# Reshaping a nanobody against CheD

A phenylalanine set in a strand stands out in a site otherwise built largely from loops. It belongs to the probable chemoreceptor glutamine deamidase CheD from Marivirga, the target of the nanobody (VHH) described here. All structures and binding outcomes below were computed, and none was measured.

Target sequence: MEMLELILKEHFVHPGMLRVSRFKEIIWTVLGSCVAVVLHDKENKYSGMNHFMLPYWNQKDAPTEMYGDIATERLIKKFEAMGSKIENLEARIVGGSEQINKTFEIGKKNVAVAEKILSTYKIKVVGRQTGGASGRKLKLLTHSGKLFIKNLN

Starting nanobody: QVQLVESGGGLVQAGGSLRLSCAASGFTSIVWRMEWYRQAPGKEREGVALIYSNGHGTRYADSVKGRFTISRDNAKNTVYLQMNSLKPEDTAVYYCNVAVFSEETGEIYYWGQGTQVTVSA

Numbering runs sequentially along each chain rather than following an antibody scheme. That phenylalanine, CheD's F12, met the nanobody's CDR3, while CDR2 and the framework lay against target loops around L54 and F104. Each variant was built on the template, the best design up to that point, and compared with it. Replacements were always in the nanobody and were carried forward only where stated.

## L50Y and Y109R

L50 in CDR2 rested against CheD's F104 and I106, and Y109 in CDR3 against its Q99 and I100. With L50Y and Y109R, computed binding went down. Y50 kept the leucine's partners, but R109 only grazed Q99, and the nanobody's E107 left target G32. Weaker packing may have contributed, although a poor fit of the larger tyrosine is also possible.

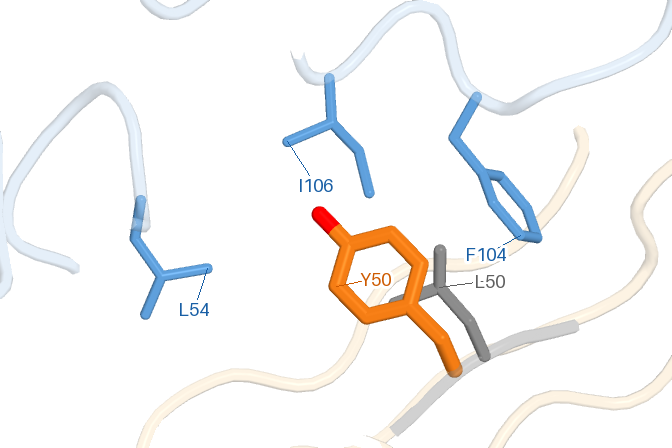
L50Y beside CheD's L54, F104 and I106, with the old side chain gray, the new one orange and target residues blue. The close-ups each come from a single predicted structure, whose polar contacts are dashed; a bond that most other predictions lack is treated as absent in the text.

## G47N and Y52R

Framework G47 made a backbone hydrogen bond to CheD's T103, while Y52 in CDR2 lay on target M53 and L54. Combining G47N with Y52R was predicted to destabilize the complex severely. The model could not place the nanobody reliably, so no new contacts could be read. A charge beside two hydrophobic residues is one plausible cause, and crowding at position 47 another.

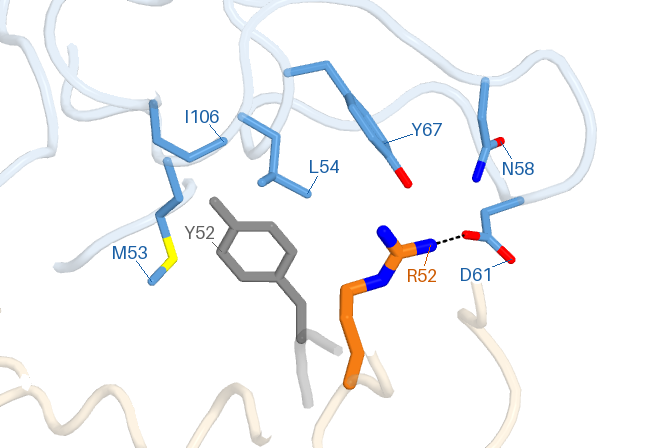
Y52R with CheD's M53, L54, Y67 and I106.

## G47D and N97P

G47D altered the same glycine beside CheD's T103, and N97P replaced a CDR3 residue that just brushed target I100. The variant underperformed in silico. Yet D47 packed against target K102 and F104 and hydrogen-bonded to T103 and the nearby backbone, while P97 had no lasting contact. Burying an acid or forcing proline into the base of CDR3 may have outweighed the added bonds.

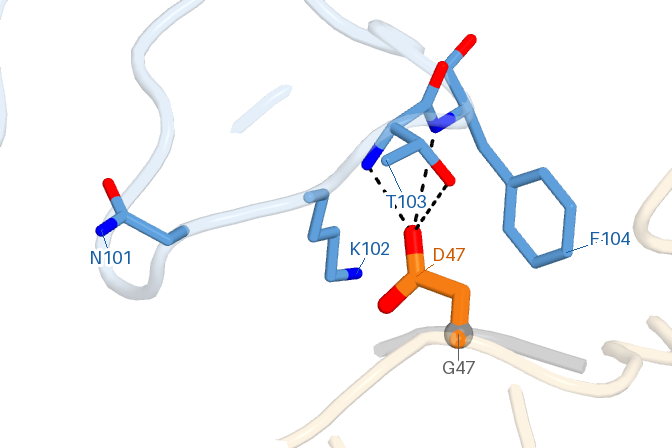
G47D beside the target loop from N101 to F104.

## S102A and Y109D

In CDR3, S102A changed a serine at the fringe of CheD's V30, and Y109D removed the ring lying on its Q99 and I100. Computed binding stayed about level. D109 kept Q99 and formed a salt bridge with target K102, as did the nanobody's E35, though its R33 came close to that like charge. Both position 109 and the nanobody's W111 lost target I100, suggesting an even trade of packing for charge pairing.

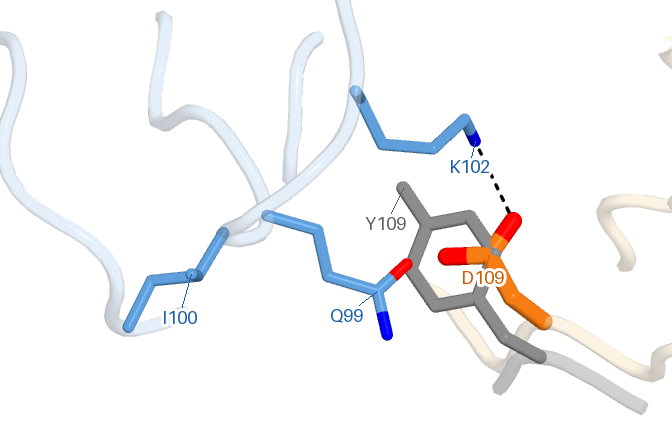
Y109D with CheD's Q99, I100 and K102.

## Y52W and Y109S

Y52W enlarged the ring on CheD's M53 and L54, and Y109S removed the one on its Q99 and I100. The result was neither a better nor a poorer predicted binder. W52 covered target L54 and I106, the nanobody's R33 lost I106, and S109 still reached I100. Position 109 apparently could manage without a ring, unless the tryptophan masked a loss.

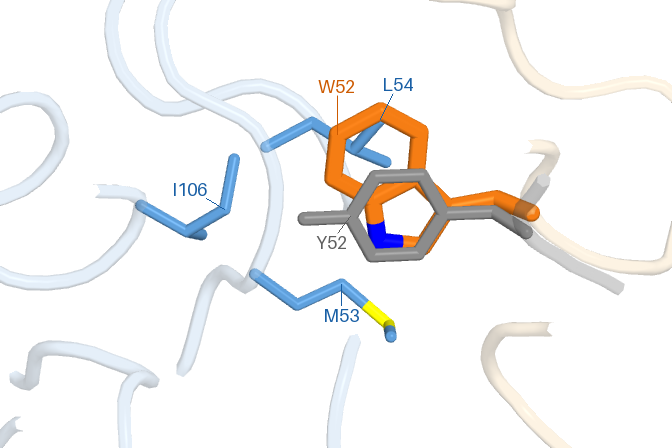
Y52W among CheD's M53, L54 and I106.

## E104P and G106Q

Near the CDR3 tip, E104 skimmed CheD's L152, and G106 skimmed its V30, L31, G32 and L152. Together, E104P and G106Q were predicted to diminish binding. P104 settled on target F12 and Q106 on L152, but the nanobody's F101 lost F12 and H51, and its E103 also left F12. Adding proline and removing glycine may have bent the loop away from its earlier fit.

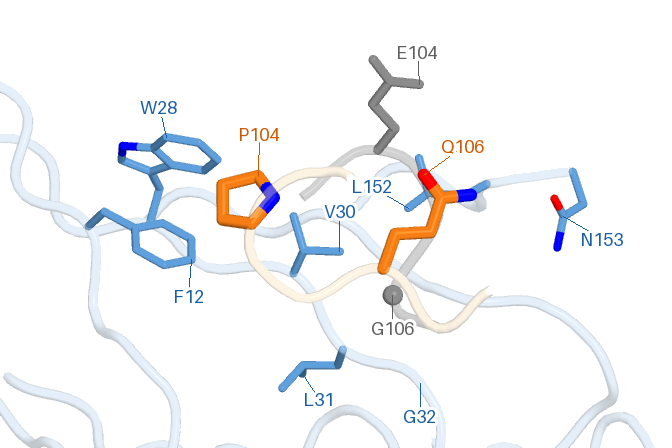
G106Q and E104P with target residues including F12, V30 and L152.

## F101Y and E103R

F101 in CDR3 sat among CheD's F12, P15, V30 and H51, with E103 also against F12. The variant carrying F101Y and E103R outperformed the template in silico and took its place. Y101 retained the ring's partners and added a hydrogen bond to the backbone of target V30, while R103 lay against both F12 and W28. A hydroxyl can anchor a ring to an exposed strand, and arginine suits aromatic faces, so either replacement could have helped.

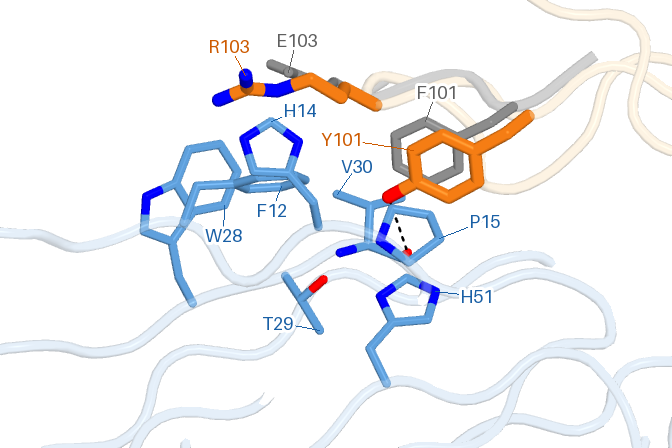
F101Y and E103R near CheD's F12, P15, W28, V30 and H51.

## G47Y and Y101W

G47Y put a ring on the glycine bonded to CheD's T103, and Y101W enlarged the residue nested among its F12, P15, V30 and H51. This made a poorer predicted binder. Y47 pressed on T103 without the backbone hydrogen bond, while W101 kept its bond to V30 but no longer packed against that residue. Either site may have been too tight for the added bulk.

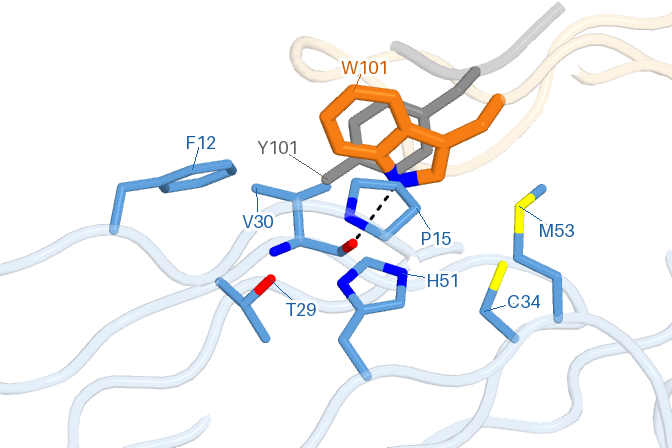
Y101W with CheD's F12, P15, V30 and H51.

## G47N and Y52I

G47N returned beside CheD's T103, now with Y52I, which replaced a tyrosine resting on target L54. Computed binding fell. N47 hydrogen-bonded to T103 and I52 reached target M53, L54 and M66, but the nanobody's R33 lost I106 and its R103 lost W28. Local gains seem to have come with a less favorable seating overall.

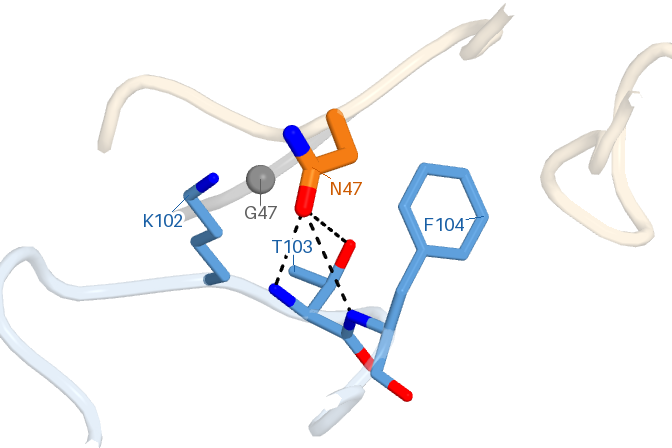
G47N beside CheD's K102, T103 and F104.

## T105R and Y109F

T105 in CDR3 lay loosely near CheD's V30, L31, G135 and L152, and Y109 covered its Q99 and I100. T105R with Y109F was predicted to boost binding, and both entered the template. R105 made only glancing contacts, now including target Q99 and N153, while F109 kept the tyrosine's partners. The contacts did not explain the gain, though a less polar ring might suit I100.

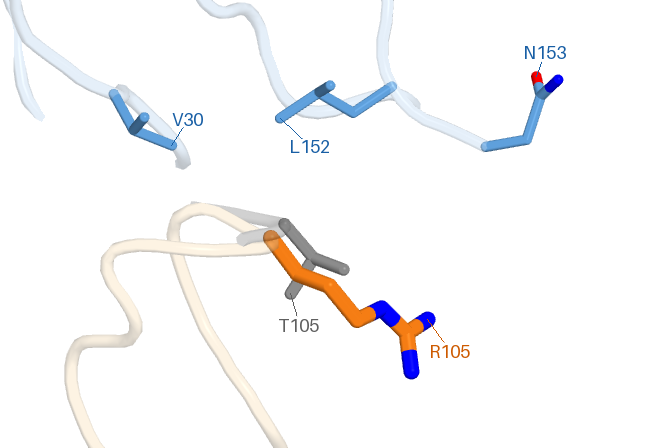
T105R near CheD's V30, L152 and N153.

## Y101F and R103E

Y101F and R103E restored the starting residues where Y101 bonded to CheD's V30 and R103 lay on its F12 and W28. The reversal underperformed in silico. F101 lost both the bond and the packing with V30, and E103 touched only F12. This confirmed the pair's predicted value in a second background, without separating their contributions.

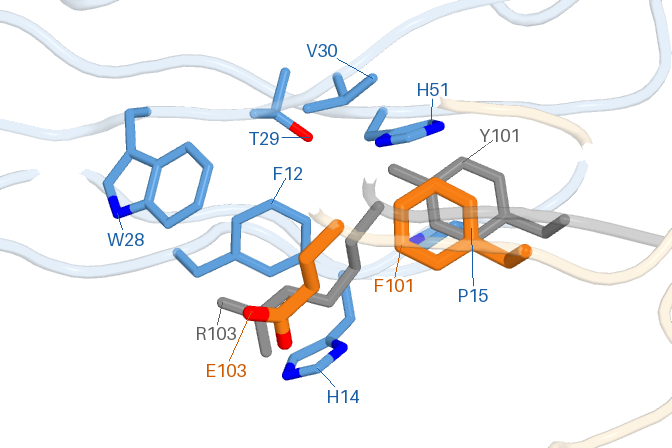
Y101F and R103E with CheD's F12, W28, V30 and H51.

## S102Y and G106R

S102Y and G106R enlarged two small CDR3 residues that lightly touched CheD's V30, the glycine also skirting L31 and G32. Computed binding dropped sharply. R106 hydrogen-bonded to the backbone of target L152 and N153, but Y102 found no stable partner. The nanobody's Y101 lost target F12, and its H56 lost L54 and Y67, suggesting that the bulk disturbed the fit well beyond the loop tip.

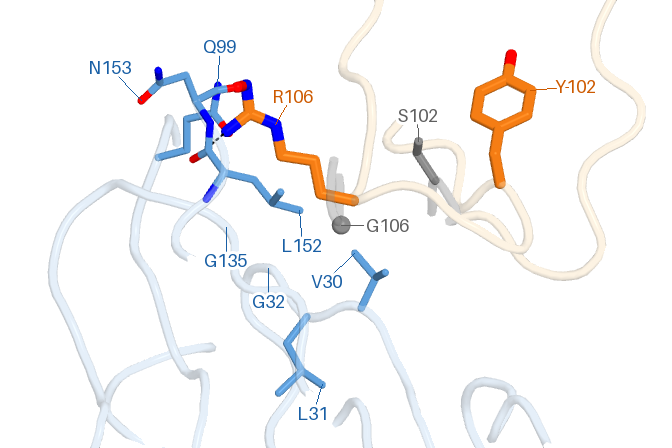
G106R and S102Y near CheD's V30, G32, L152 and N153.

## Y101W and R105K

Y101W again replaced the tyrosine packed and bonded against CheD's V30, while R105K changed an arginine hovering near V30 and L152. The pair was predicted to destabilize the complex. K105 remained peripheral, and W101 once more kept the hydrogen bond but lost the V30 packing. The repeat suggested that tryptophan fits this hollow less well, though lysine may have shared the cost.

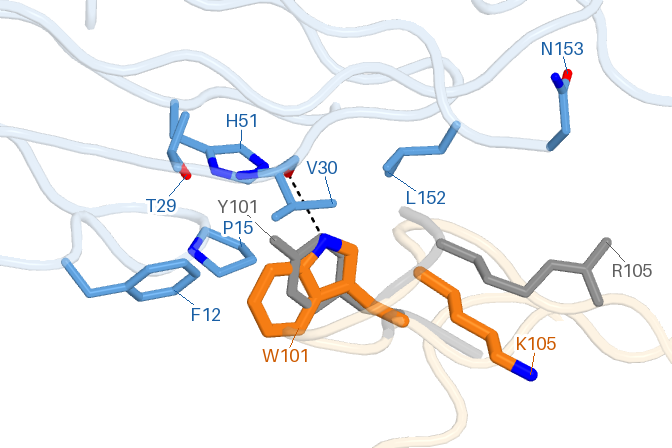
Y101W and R105K with CheD's F12, V30, H51 and L152.

## E46N and N54R

Framework E46 was at the edge of CheD's N101 and T103, and N54 in CDR2 at the edge of its D61. E46N with N54R left computed binding essentially unchanged. Both new residues stayed just as marginal, and R54 formed no salt bridge with D61. Opposite charges apparently needed more than proximity to matter.

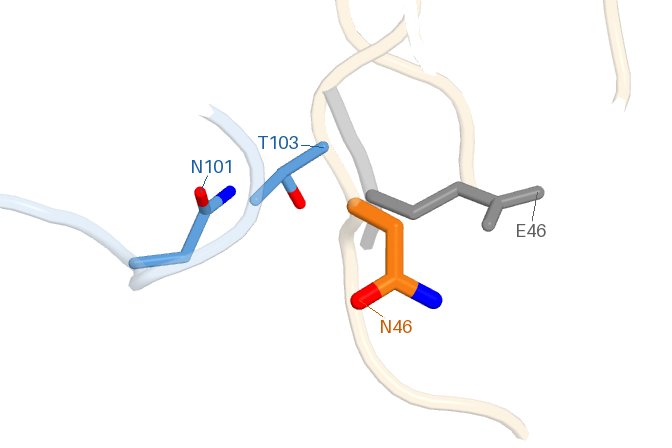
E46N near CheD's N101 and T103.

## G55K and G106P

G55K replaced a CDR2 glycine brushing CheD's N58 and D61, and G106P a CDR3 glycine brushing its V30, L31 and G32. A poorer predicted binder resulted. P106 packed against that stretch, but K55 held no contact and the nanobody's H56 lost its hold on target L54 and Y67. Either glycine may have allowed a backbone shape that its loop needed.

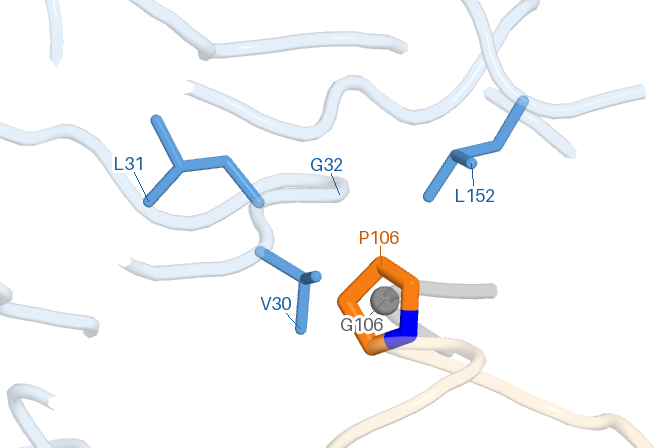
G106P beside CheD's V30, L31, G32 and L152.

## A49S, R103N and F109L

Framework A49 scarcely reached CheD's F104, whereas R103 lay on its F12 and W28, and F109 on its Q99 and I100. With A49S, R103N and F109L, computed binding went down steeply. S49 and L109 kept their predecessors' contacts, but N103 touched only F12. Losing arginine's reach and charge was a likely contributor, although the other replacements could not be excluded.

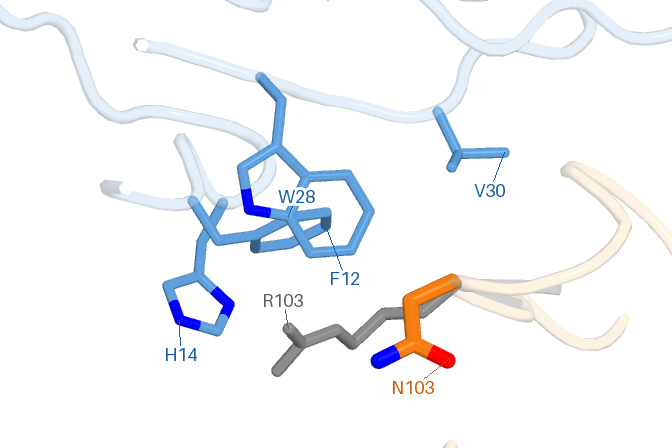
R103N with CheD's F12, H14, W28 and V30.

## N54F, A99V and S102T

N54 in CDR2 grazed CheD's D61. In CDR3, A99 had no consistent target contact and S102 grazed V30. N54F, A99V and S102T together made a better predicted binder, which became the template. None of the new side chains touched CheD steadily, and the nanobody's L50 lost target I106, so contacts offered no explanation. Branched valine and threonine may have helped hold CDR3 in shape.

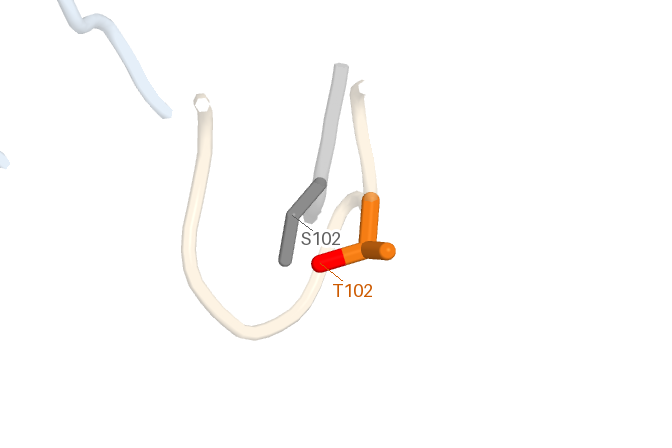
S102T, with no target residue near enough to be drawn.

## G47R and R103T

G47R replaced the glycine bonded to CheD's T103, and R103T shortened the nanobody's arginine, which in this template packed only against target F12. The variant underperformed by a wide margin in silico. R47 lay against target T103 and F104 without the backbone bond, while the new threonine still touched F12. Crowding at position 47, loss of the positive charge at 103, or both could have been responsible.

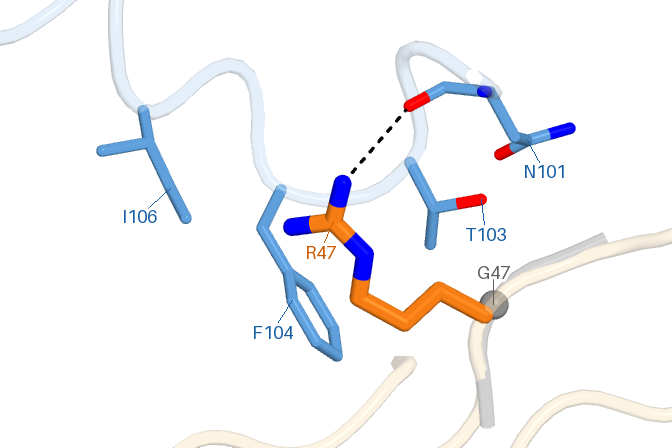
G47R beside CheD's N101, T103, F104 and I106.

## The resulting nanobody

The best design carried N54F, A99V, F101Y, S102T, E103R, T105R and Y109F. It was a far better predicted binder than the starting nanobody, and its interface was modelled with confidence.

Final sequence: QVQLVESGGGLVQAGGSLRLSCAASGFTSIVWRMEWYRQAPGKEREGVALIYSFGHGTRYADSVKGRFTISRDNAKNTVYLQMNSLKPEDTAVYYCNVVVYTRERGEIFYWGQGTQVTVSA

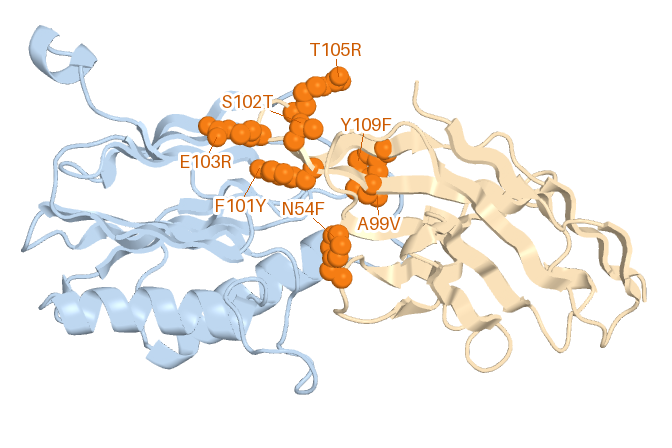
The whole final complex, with CheD pale blue, the nanobody pale orange and the side chains that differ from the start as orange spheres.

## What CheD wants from a binder

The predictions favor tyrosine at nanobody position 101, filling the hollow formed by CheD's F12, P15, V30 and H51 and bonding to the V30 backbone. They favor pairing it with arginine at 103, against target F12. Further along CDR3, E107 hydrogen-bonded to target S33, and F109 joined framework W111 on target I100. Position 109 appeared more forgiving, since variants with serine or aspartate there held level.

The rest of the modelled interface relied on starting residues. The nanobody's R45 and G47 made backbone hydrogen bonds to CheD's N101 and T103, and its Y37 met I100 and N101. L50 and R59 covered target F104, R33 met I106, and W32 lay on P15 and M53. Y52 and H56 rested on target L54, with H56 also bonding to D61 and Y67.

The predictions favor keeping glycine at nanobody positions 47 and 106, a small residue at 102 and an aromatic one at 52. They disfavor tryptophan at 101 and shorter or acidic residues at 103. Because replacements always came in groups, these preferences are inferences from patterns. New contacts alone were a poor guide, as they often appeared while established ones slipped away.